# Fitting a nanobody to an ester cyclase

The surface this nanobody covers on its target, an ester cyclase from Micrococcales, is formed by helices and strands, with loops around the edge. All structures and outcomes here come from computer prediction, and nothing has been measured in a lab.

Target sequence: METAEKAVVRRFYEIAGRPEDLDEVVAPDLKGHAGAGSDLAELKASLASFLVPFPDLTPELRYLVQEDDLVSVWLTYTATHQADFAGVPASGRRVKFAEWDLMRVRDGKIVEITQYCDLFTIMSQIGALPTAAPA

Starting nanobody: QVQLVESGGGSVQAGGSLRLSCAASGYTSLVEKTAWFRQAPGKGDERVAVINYDGSYINYADSVKGRFTISQDNAKNTVYLQMNSLKPEDTALYYCASGYFGMFSSGYQNWGQGTQVTVSS

Predicted structure:
């Protein structure tokens, strides 16, 4: 019953812990929105950077909604804070936060992606609330 | 909140150089990347250069490769755009934007007001 597009999107989350393998499901000419440029190398660098403090990042997909070649994903992540993030040394605390993603899939590859993650919740859970000392 | 203030714009003849600065203040520790955008009259926004927080990723628009260089001084929370060999078509409002960790691919949450660059023939 699941579409090929949704299957590609699920595979993305299965392998996102290994950014070097994203070529399997992400087009090399990945496009950003609203004037922001993005390509596969940029995506890999961003994900690799996020995995340093959160190496056990684990997705739980809640909803996948599709119209035409667009797939919208609502998910939660869990992880353990294991290295410096936002100026906060590893705390060992568990984090759980929401993410929304919108992906366009063409020819078995993600060609566009928009991601929004709830950074405020991460900061609250690791003790890096906005009232921490100013920079 | 991260605040971004650009400086260094102005008028220059074709072939000239300018250096733009993007000074960040506020809670900058969540900033993953900073980019320079430009908007020419009647055109949409163009990302001309991007640099991530540790300098391990840098990229340029094809229209500026070899002429523009993005750099950063993290001790000053400042990102620079060195613009050499300027052409009249580089005339635009230049502004910087920064994106937080976890917003990879397309997210810029903080935007500057911009600095005008005018390149005359």
């Amino acid at each position: 019953m699941e579409t090929a597009e949704k299957a590609v999107v699920r595979r993305f989350y299965e392998i996102a812990g290994r950014p070097e393998d994203l070529d399997e499901v992400v087009a090399p000419d990945l496009k950003g929105h609203a004037g922001a440029g993005s390509d596969l190398a940029e995506l890999k660098a961003s994900l690799a950077s996020f995995l340093v403090p959160f190496p056990d990042l684990t997705p739980e997909l809640r909803y996948l909604v599709q119209e035409d070649d667009l797939v919208s994903v609502w998910l939660t992540y869990t992880a353990t804070h294991q290295a410096d993030f936002a100026g906060v040394p590893a705390s060992g605390r568990r984090v759980k936060f929401a993410e929304w993603d919108l992906m366009r899939v063409r020819d078995g590859k993600i060609v566009e992606i928009t991601q929004y993650c709830d950074l405020f919740t991460i900061m609250s859970q690791i003790g890096a609330l906005p009232t921490a000392a100013p920079a | 909140q991260v605040q971004l203030v650009e400086s260094g714009g102005g008028s220059v003849q074709a072939g000239g150089s300018l250096r733009l600065s993007c000074a960040a203040s506020g809670y900058t520790s969540l900033v993953e990347k900073t980019a320079w955008f430009r908007q020419a009259p009647g055109k949409g926004d163009e990302r001309v250069a991007v640099i991530n927080y540790d300098g391990s990723y840098i990229n340029y628009a094809d229209s500026v490769k070899g002429r523009f260089t993005i750099s950063q001084d993290n001790a000053k929370n400042t990102v620079y755009l060195q613009m050499n060999s300027l052409k009249p078509e580089d005339t635009a409002l230049y502004y910087c934007a920064s994106g937080y960790f976890g917003m990879f691919s397309s997210g810029y949450q903080n935007w500057g007001q911009g600095t005008q660059v005018t390149v005359s023939s």

Residues are numbered sequentially along each chain, not by an antibody scheme. Every change is made in the binder, and each mutant is built from and compared with the best design so far, the incumbent.

## CDR3 and its neighbours

The binder's Ser105, in CDR3, only grazes the target's Gly32, Ser38, Ile113 and Gln115. Will Ser105→Ala let the binder engage the target more strongly?

No, about as strongly, by prediction, so the starting design stays. Alanine makes similarly faint contact with target Ser38, Leu43, Ser46 and Ile113, which suggests that the serine hydroxyl contributes little.

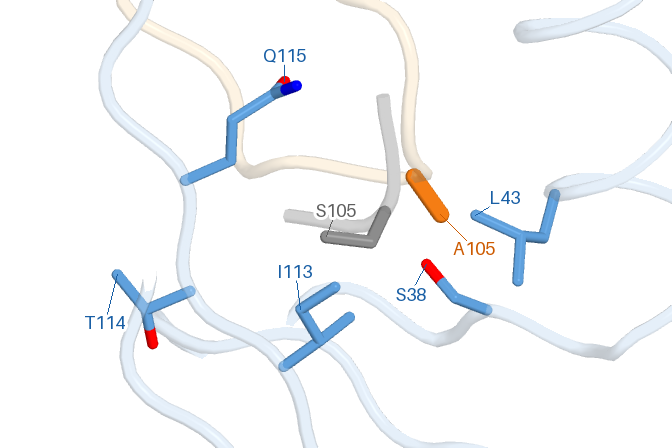
Ser105→Ala, with the old side chain gray, the new one orange and target residues, including Ser38, Leu43 and Ile113, blue. Each close-up shows one of several predicted models, with close polar atoms joined by dashes; some don't hold up in repeat predictions, and the text doesn't count them.

In CDR1, Ser29 rests on target Ala86. In CDR3, Gly102 brushes target Phe50, and Phe104 lies against target Leu43, Leu47 and Gln115. Is combining Ser29→Phe, Gly102→Glu and Phe104→Thr likely to strengthen binding?

No, it is predicted to weaken it greatly. The mutant cannot be placed reliably on the target. Adding a charge while removing a large nonpolar group may suit this greasy region poorly, but no single change can be blamed.

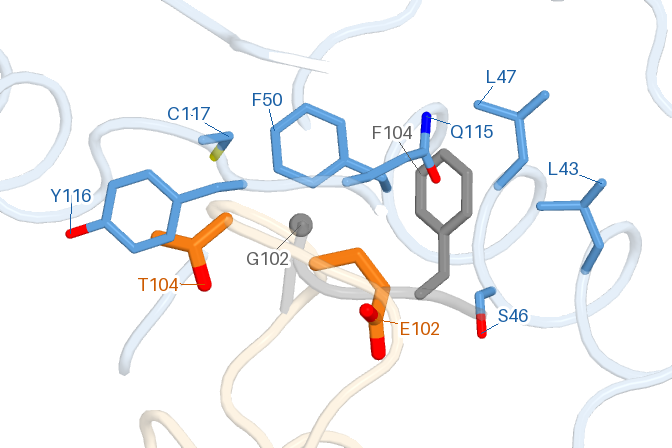
Phe104→Thr and Gly102→Glu with target Leu43, Leu47, Phe50 and Gln115.

Tyr57 in CDR2 covers the target's helical Ala41, Glu42 and Ala45, while in CDR3 Tyr100 meets target Leu119 and Gly102 lies near target Phe50. How do Tyr57→Arg, Tyr100→Phe and Gly102→Val together change binding?

They sharply erode predicted binding, and no trustworthy complex emerges. Losing the ring against the helix or crowding the glycine's position could each be responsible.

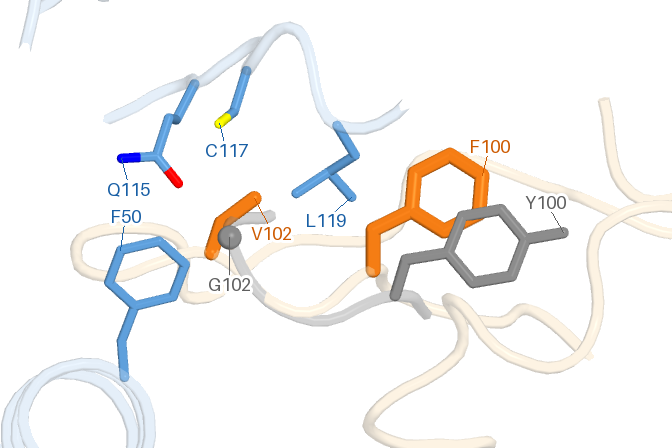
Gly102→Val and Tyr100→Phe with target Phe50, Gln115, Cys117 and Leu119.

Several CDR3 residues make only glancing contact: Met103 with target Gln115 and Cys117, Ser105 as described above, and Ser106 with target His33 and Gln115. Will the target be bound less tightly after Met103→Pro, Ser105→Ala and Ser106→Leu?

No, more tightly in the prediction, and this mutant becomes the incumbent. Pro103 nestles among target Phe50, Leu57, Tyr77, Glu99 and Cys117 and forms a backbone-to-backbone hydrogen bond with target Leu47. Leu106 fits against target Leu30, Gly32, Glu42 and Leu43. Target Ser46 now bonds to the backbone of the binder's Gly102 and Ala105 instead of to its Glu32.

Proline may stiffen the loop while leucine fills a nonpolar patch. Since Ser105→Ala alone is neutral, the gain probably comes from one or both of these.

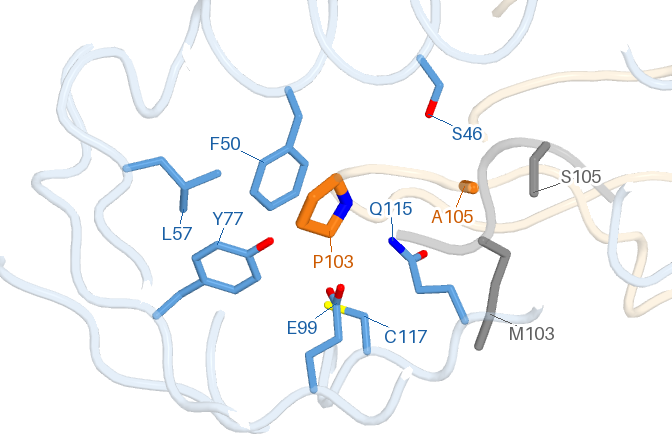
Met103→Pro and Ser105→Ala with target Ser46, Phe50, Leu57, Tyr77 and Glu99.

## The flanks and centre of the site

The new Leu106 sits against target Leu30, Gly32, Glu42 and Leu43, whereas Gly26 in CDR1 has no lasting partner. Is it true that Gly26→Trp with Leu106→Tyr would cost the binder some binding?

True, predicted binding is lost. Trp26 finds no partner either. Tyr106 makes broad contact and hydrogen-bonds to the backbone of target Leu30 and Gly32, but the bonds from Gly102 to target Ser46 and from Pro103 to target Leu47 disappear. The larger ring may nudge CDR3 out of place, so that its new contacts come at the expense of old ones.

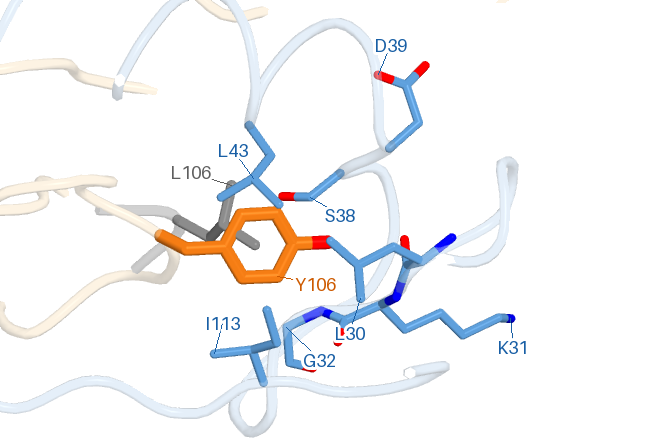
Leu106→Tyr with target Leu30, Lys31, Gly32, Ser38 and Leu43.

Gly26 is still unengaged, Tyr53 in CDR2 skims target Ser49, and Tyr108 in CDR3 skims target Ala34 and Glu42. Will Gly26→Leu, Tyr53→Phe and Tyr108→Trp let the binder engage more strongly?

No, modelled binding is about as strong, and the incumbent stays. Leu26 remains free, and both new rings touch only lightly. The binder's framework Arg47 gains a bond to the backbone of target Gly37, while Gly102 loses its bond to target Ser46. These peripheral positions seem to tolerate such swaps.

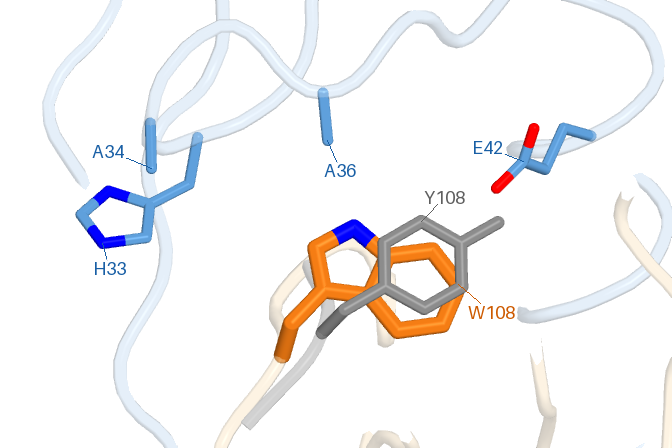
Tyr108→Trp with target His33, Ala34, Ala36 and Glu42.

Ser29 now just reaches target Ala86, and the backbone of Ala105 bonds to target Ser46. Are Ser29→Val and Ala105→Ser likely to strengthen binding?

No, they are predicted to be neutral, and neither is kept. Both new residues repeat the old contacts, with small rearrangements elsewhere. A bond made through the backbone is presumably available to either small residue at position 105.

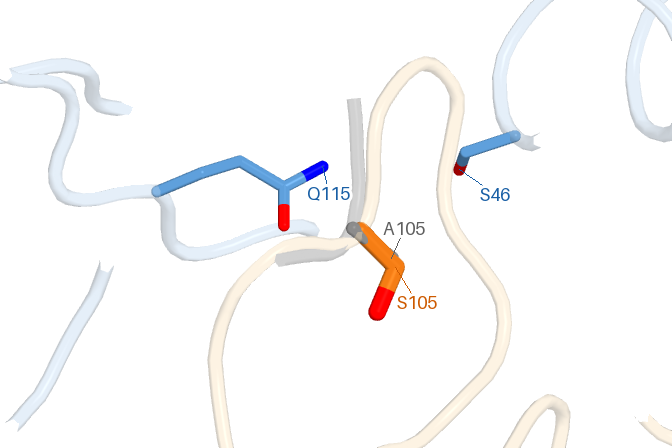
Ala105→Ser with target Ser46 and Gln115.

Pro103 is surrounded by target Phe50, Leu57, Tyr77, Glu99 and Cys117, with its backbone bonded to target Leu47. What does Pro103→Arg do to binding?

It erodes computed binding severely, leaving no dependable placement for the binder. Although arginine could in principle pair with target Glu99, the pocket is largely nonpolar. A long, charged side chain probably fits badly, and the loop also loses proline's rigidity.

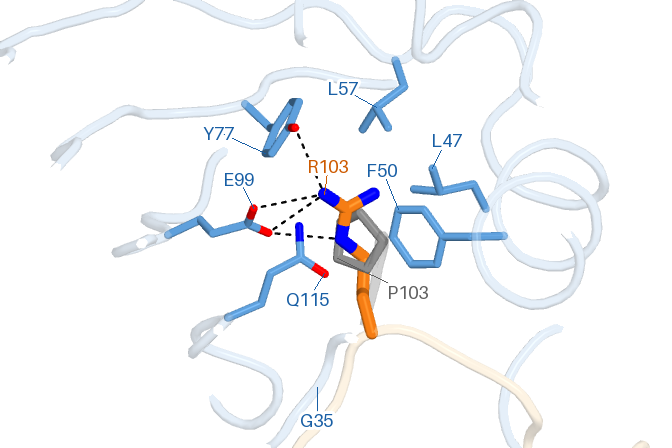
Pro103→Arg with target Leu47, Phe50, Leu57, Tyr77 and Glu99.

Leu106 occupies the patch around target Leu30 and Leu43, and Tyr108 lightly touches target Ala34 and Glu42. Will the target be bound less tightly after Leu106→Arg and Tyr108→Asp?

Yes, far less tightly, according to the prediction. The binder shifts, and neither new residue holds a contact. The binder's own Leu30 leaves target Leu119 and Met123, and its Phe101 leaves target Phe85. Charge on the nonpolar patch is a plausible cause, though an aspartate near target Glu42 may also hurt.

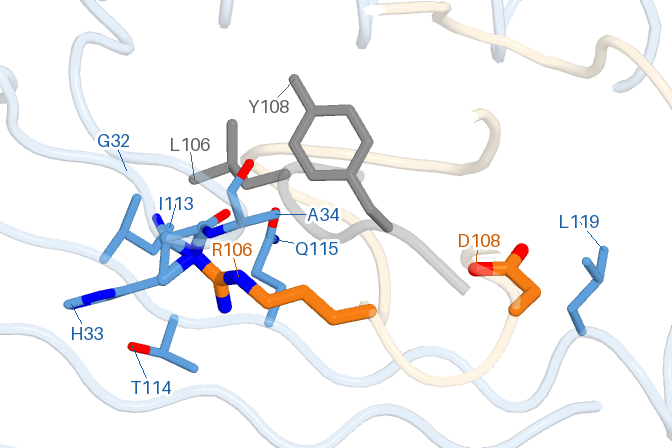
Leu106→Arg and Tyr108→Asp with target Gly32, His33, Ala34 and Ile113.

## The helix face and the pocket

Lys33 in CDR1 forms a salt bridge with Glu42 on the target's helix. Is it true that Lys33→Leu would cost some binding?

True, and the predicted loss is large. Leucine settles against target Ala45, the binder moves, and its Leu30 again parts from target Leu119 and Met123. Because this change stands alone, it points to the salt bridge as an anchor for the whole orientation.

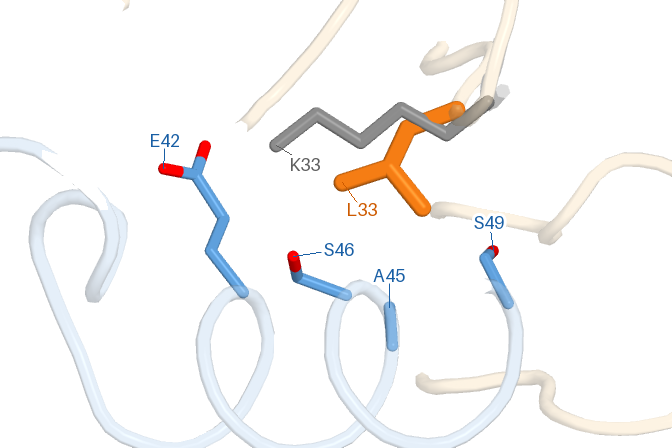
Lys33→Leu with target Glu42, Ala45, Ser46 and Ser49.

Tyr57 lies along the same helix, over target Ala41, Glu42 and Ala45. Phe104 now contacts target Phe12, Ala16, Leu43, Leu47 and Gln115, bonding to the last through its backbone. Will Tyr57→Gly and Phe104→His let the binder engage more strongly?

No, it is expected to engage far less strongly, and its position becomes uncertain. Glycine removes a broad contact surface and histidine brings polarity into a greasy pocket, so either or both may be at fault.

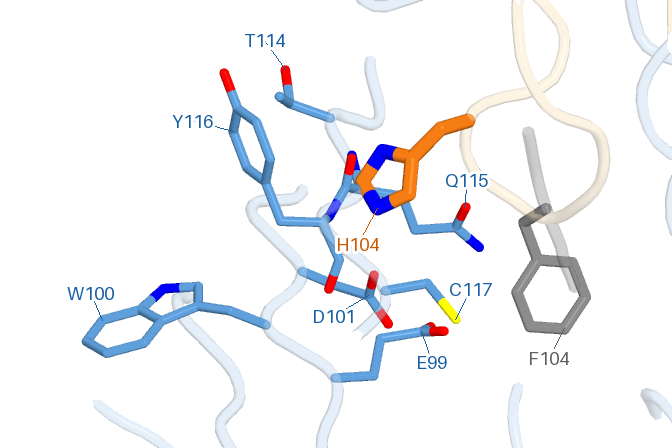
Phe104→His with target Glu99, Asp101, Gln115 and Cys117.

The incumbent therefore still has Phe104 among target Phe12, Ala16, Leu43, Leu47 and Gln115. Is Phe104→Leu likely to strengthen binding?

Yes, the prediction makes that likely, and this mutant is the new incumbent. Leucine keeps contact with target Phe12, Leu43 and Gln115, retains the backbone bond and picks up target Ile113. Framework Arg47 also bonds to the backbone of target Gly37. A smaller side chain that is still hydrophobic may let the loop seat more comfortably.

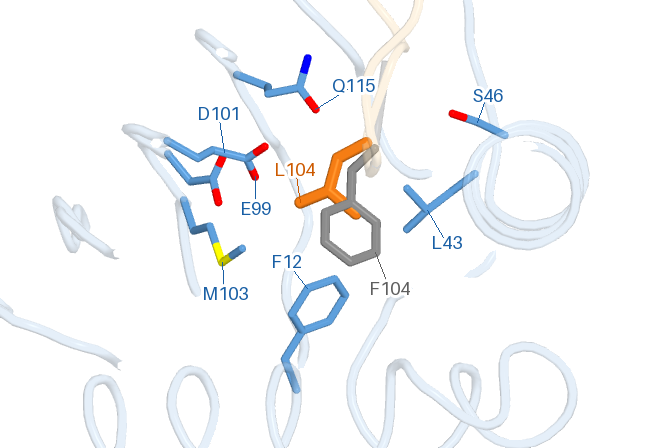
Phe104→Leu with target Phe12, Leu43, Ser46 and Gln115.

Gly102 hydrogen-bonds through its backbone to target Ser46. How does Gly102→Tyr change binding?

It erodes modelled binding. Tyrosine reaches target Gln115, Tyr116, Cys117 and Leu119, but neighbouring Pro103 loses its bond to target Leu47 and its contact with target Leu57, and Arg47 releases target Gly37. The loop probably needs glycine's small size or backbone freedom, which would also fit the mutants carrying glutamate or valine here.

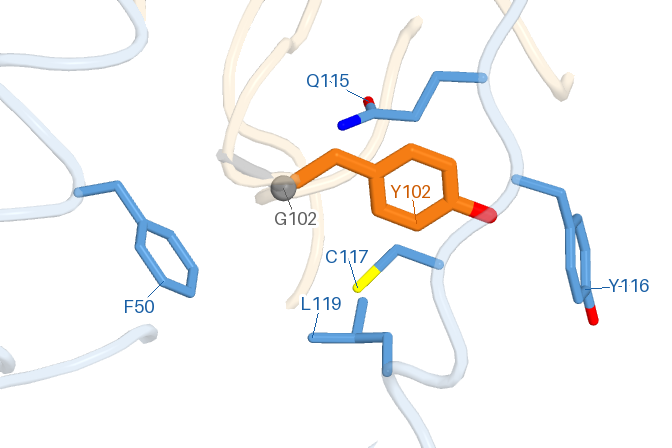
Gly102→Tyr with target Phe50, Gln115, Tyr116, Cys117 and Leu119.

## The outer loops and the strands

The binder's Glu32, in CDR1, has no stable contact at this stage, while Phe101 in CDR3 leans on the target's loop residues Phe85 and Ala86. Will the target be bound less tightly after Glu32→Ala and Phe101→Arg?

No, it is predicted to be bound more tightly, and both changes pass into the incumbent. Arg101 keeps those loop contacts and adds target Leu119, Ala32 stays unengaged, and Asp54 in CDR2 gains a hydrogen bond to target Ser49. Arginine's long stem can lie on nonpolar groups while its tip stays in water. Both changes also make the binder more positive, which may suit this acidic target, but their contributions cannot be separated.

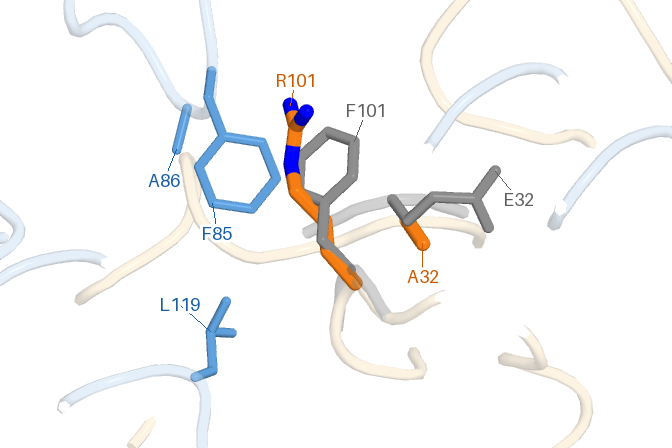
Phe101→Arg and Glu32→Ala with target Phe85, Ala86 and Leu119.

Thr28 in CDR1 rests on Ala133 in the target's tail, and Gly107 in CDR3 grazes target His33. Is it true that Thr28→Trp with Gly107→Thr would cost some binding?

True, computed binding falls. Trp28 has no lasting contact. Thr107 meets target His33 and Gln115 and bonds to the latter's backbone, but Leu104 loses its own bond to that residue and its contact with target Ile113. Asp54 also lets go of target Ser49. Threonine may displace its neighbours, and the lost tail contact may add to the cost.

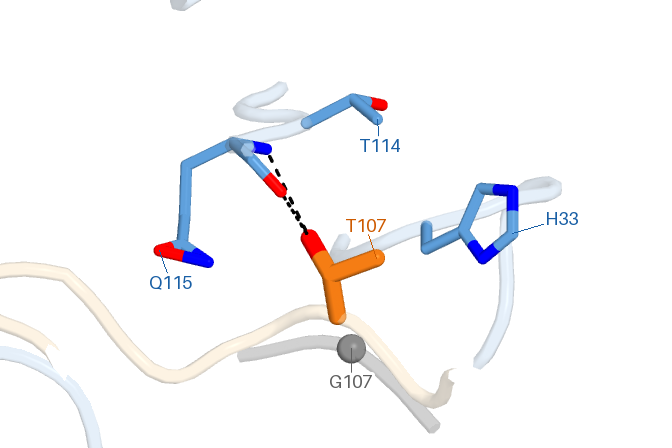
Gly107→Thr with target His33, Thr114 and Gln115.

Leu104 sits among target Phe12, Leu43, Ile113 and Gln115, with a backbone bond to the last. Will Leu104→Ser let the binder engage more strongly?

No, less strongly in the prediction, so leucine stays. Serine holds no contact, the binder shifts, and hydrogen bonds to target Ala133, Ser49 and Asp39 vanish. A small polar residue apparently cannot fill the pocket, and the effect spreads to CDR1 and CDR2.

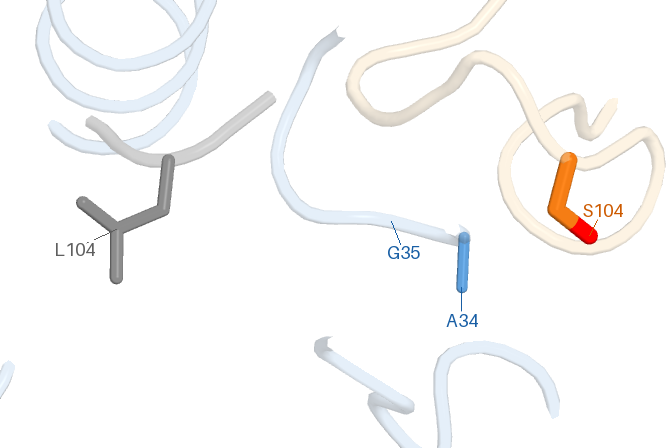
Leu104→Ser with target Ala34 and Gly35.

## The whole interface

The best design carries Glu32→Ala, Phe101→Arg, Met103→Pro, Phe104→Leu, Ser105→Ala and Ser106→Leu. It is predicted to bind far better than the starting nanobody, and its interface is modelled with confidence.

Final sequence: QVQLVESGGGSVQAGGSLRLSCAASGYTSLVAKTAWFRQAPGKGDERVAVINYDGSYINYADSVKGRFTISQDNAKNTVYLQMNSLKPEDTALYYCASGYRGPLALGYQNWGQGTQVTVSS

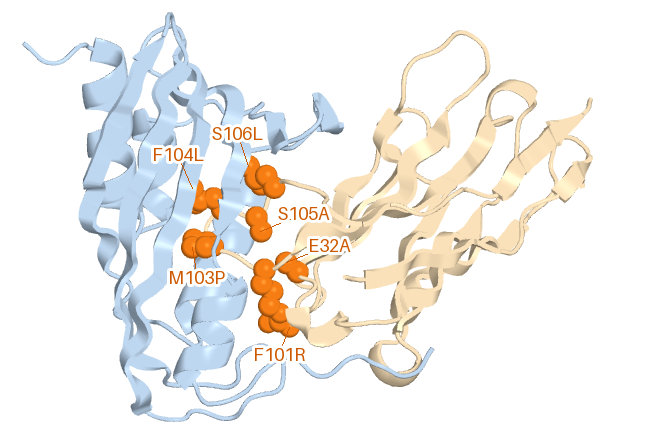
The final complex, with the target pale blue, the binder pale orange and side chains that differ from the start as orange spheres.

The predictions favor a compact, largely nonpolar CDR3 tip: glycine at 102, proline at 103, leucine at 104 and 106, and either alanine or serine at 105. Its side chains fill the surface lined by target Phe12, Leu30, Leu43, Phe50 and Tyr77, while its backbone bonds to target Ser46, Leu47 and Gln115.

Around that core, they favor a positive charge at binder position 33, which joins framework Arg47 in pairing with target Glu42. The best design also keeps Tyr57 on the target's helix and CDR1 against its tail, and combines Arg101 with Ala32, although none of these is tested alone.

The predictions argue against charged or polar replacements at 103, 104 and 106, a side chain at 102, and removal of the Lys33 salt bridge. Added bulk deserves caution wherever its new contacts cost CDR3 its backbone bonds to target Leu47 or Gln115.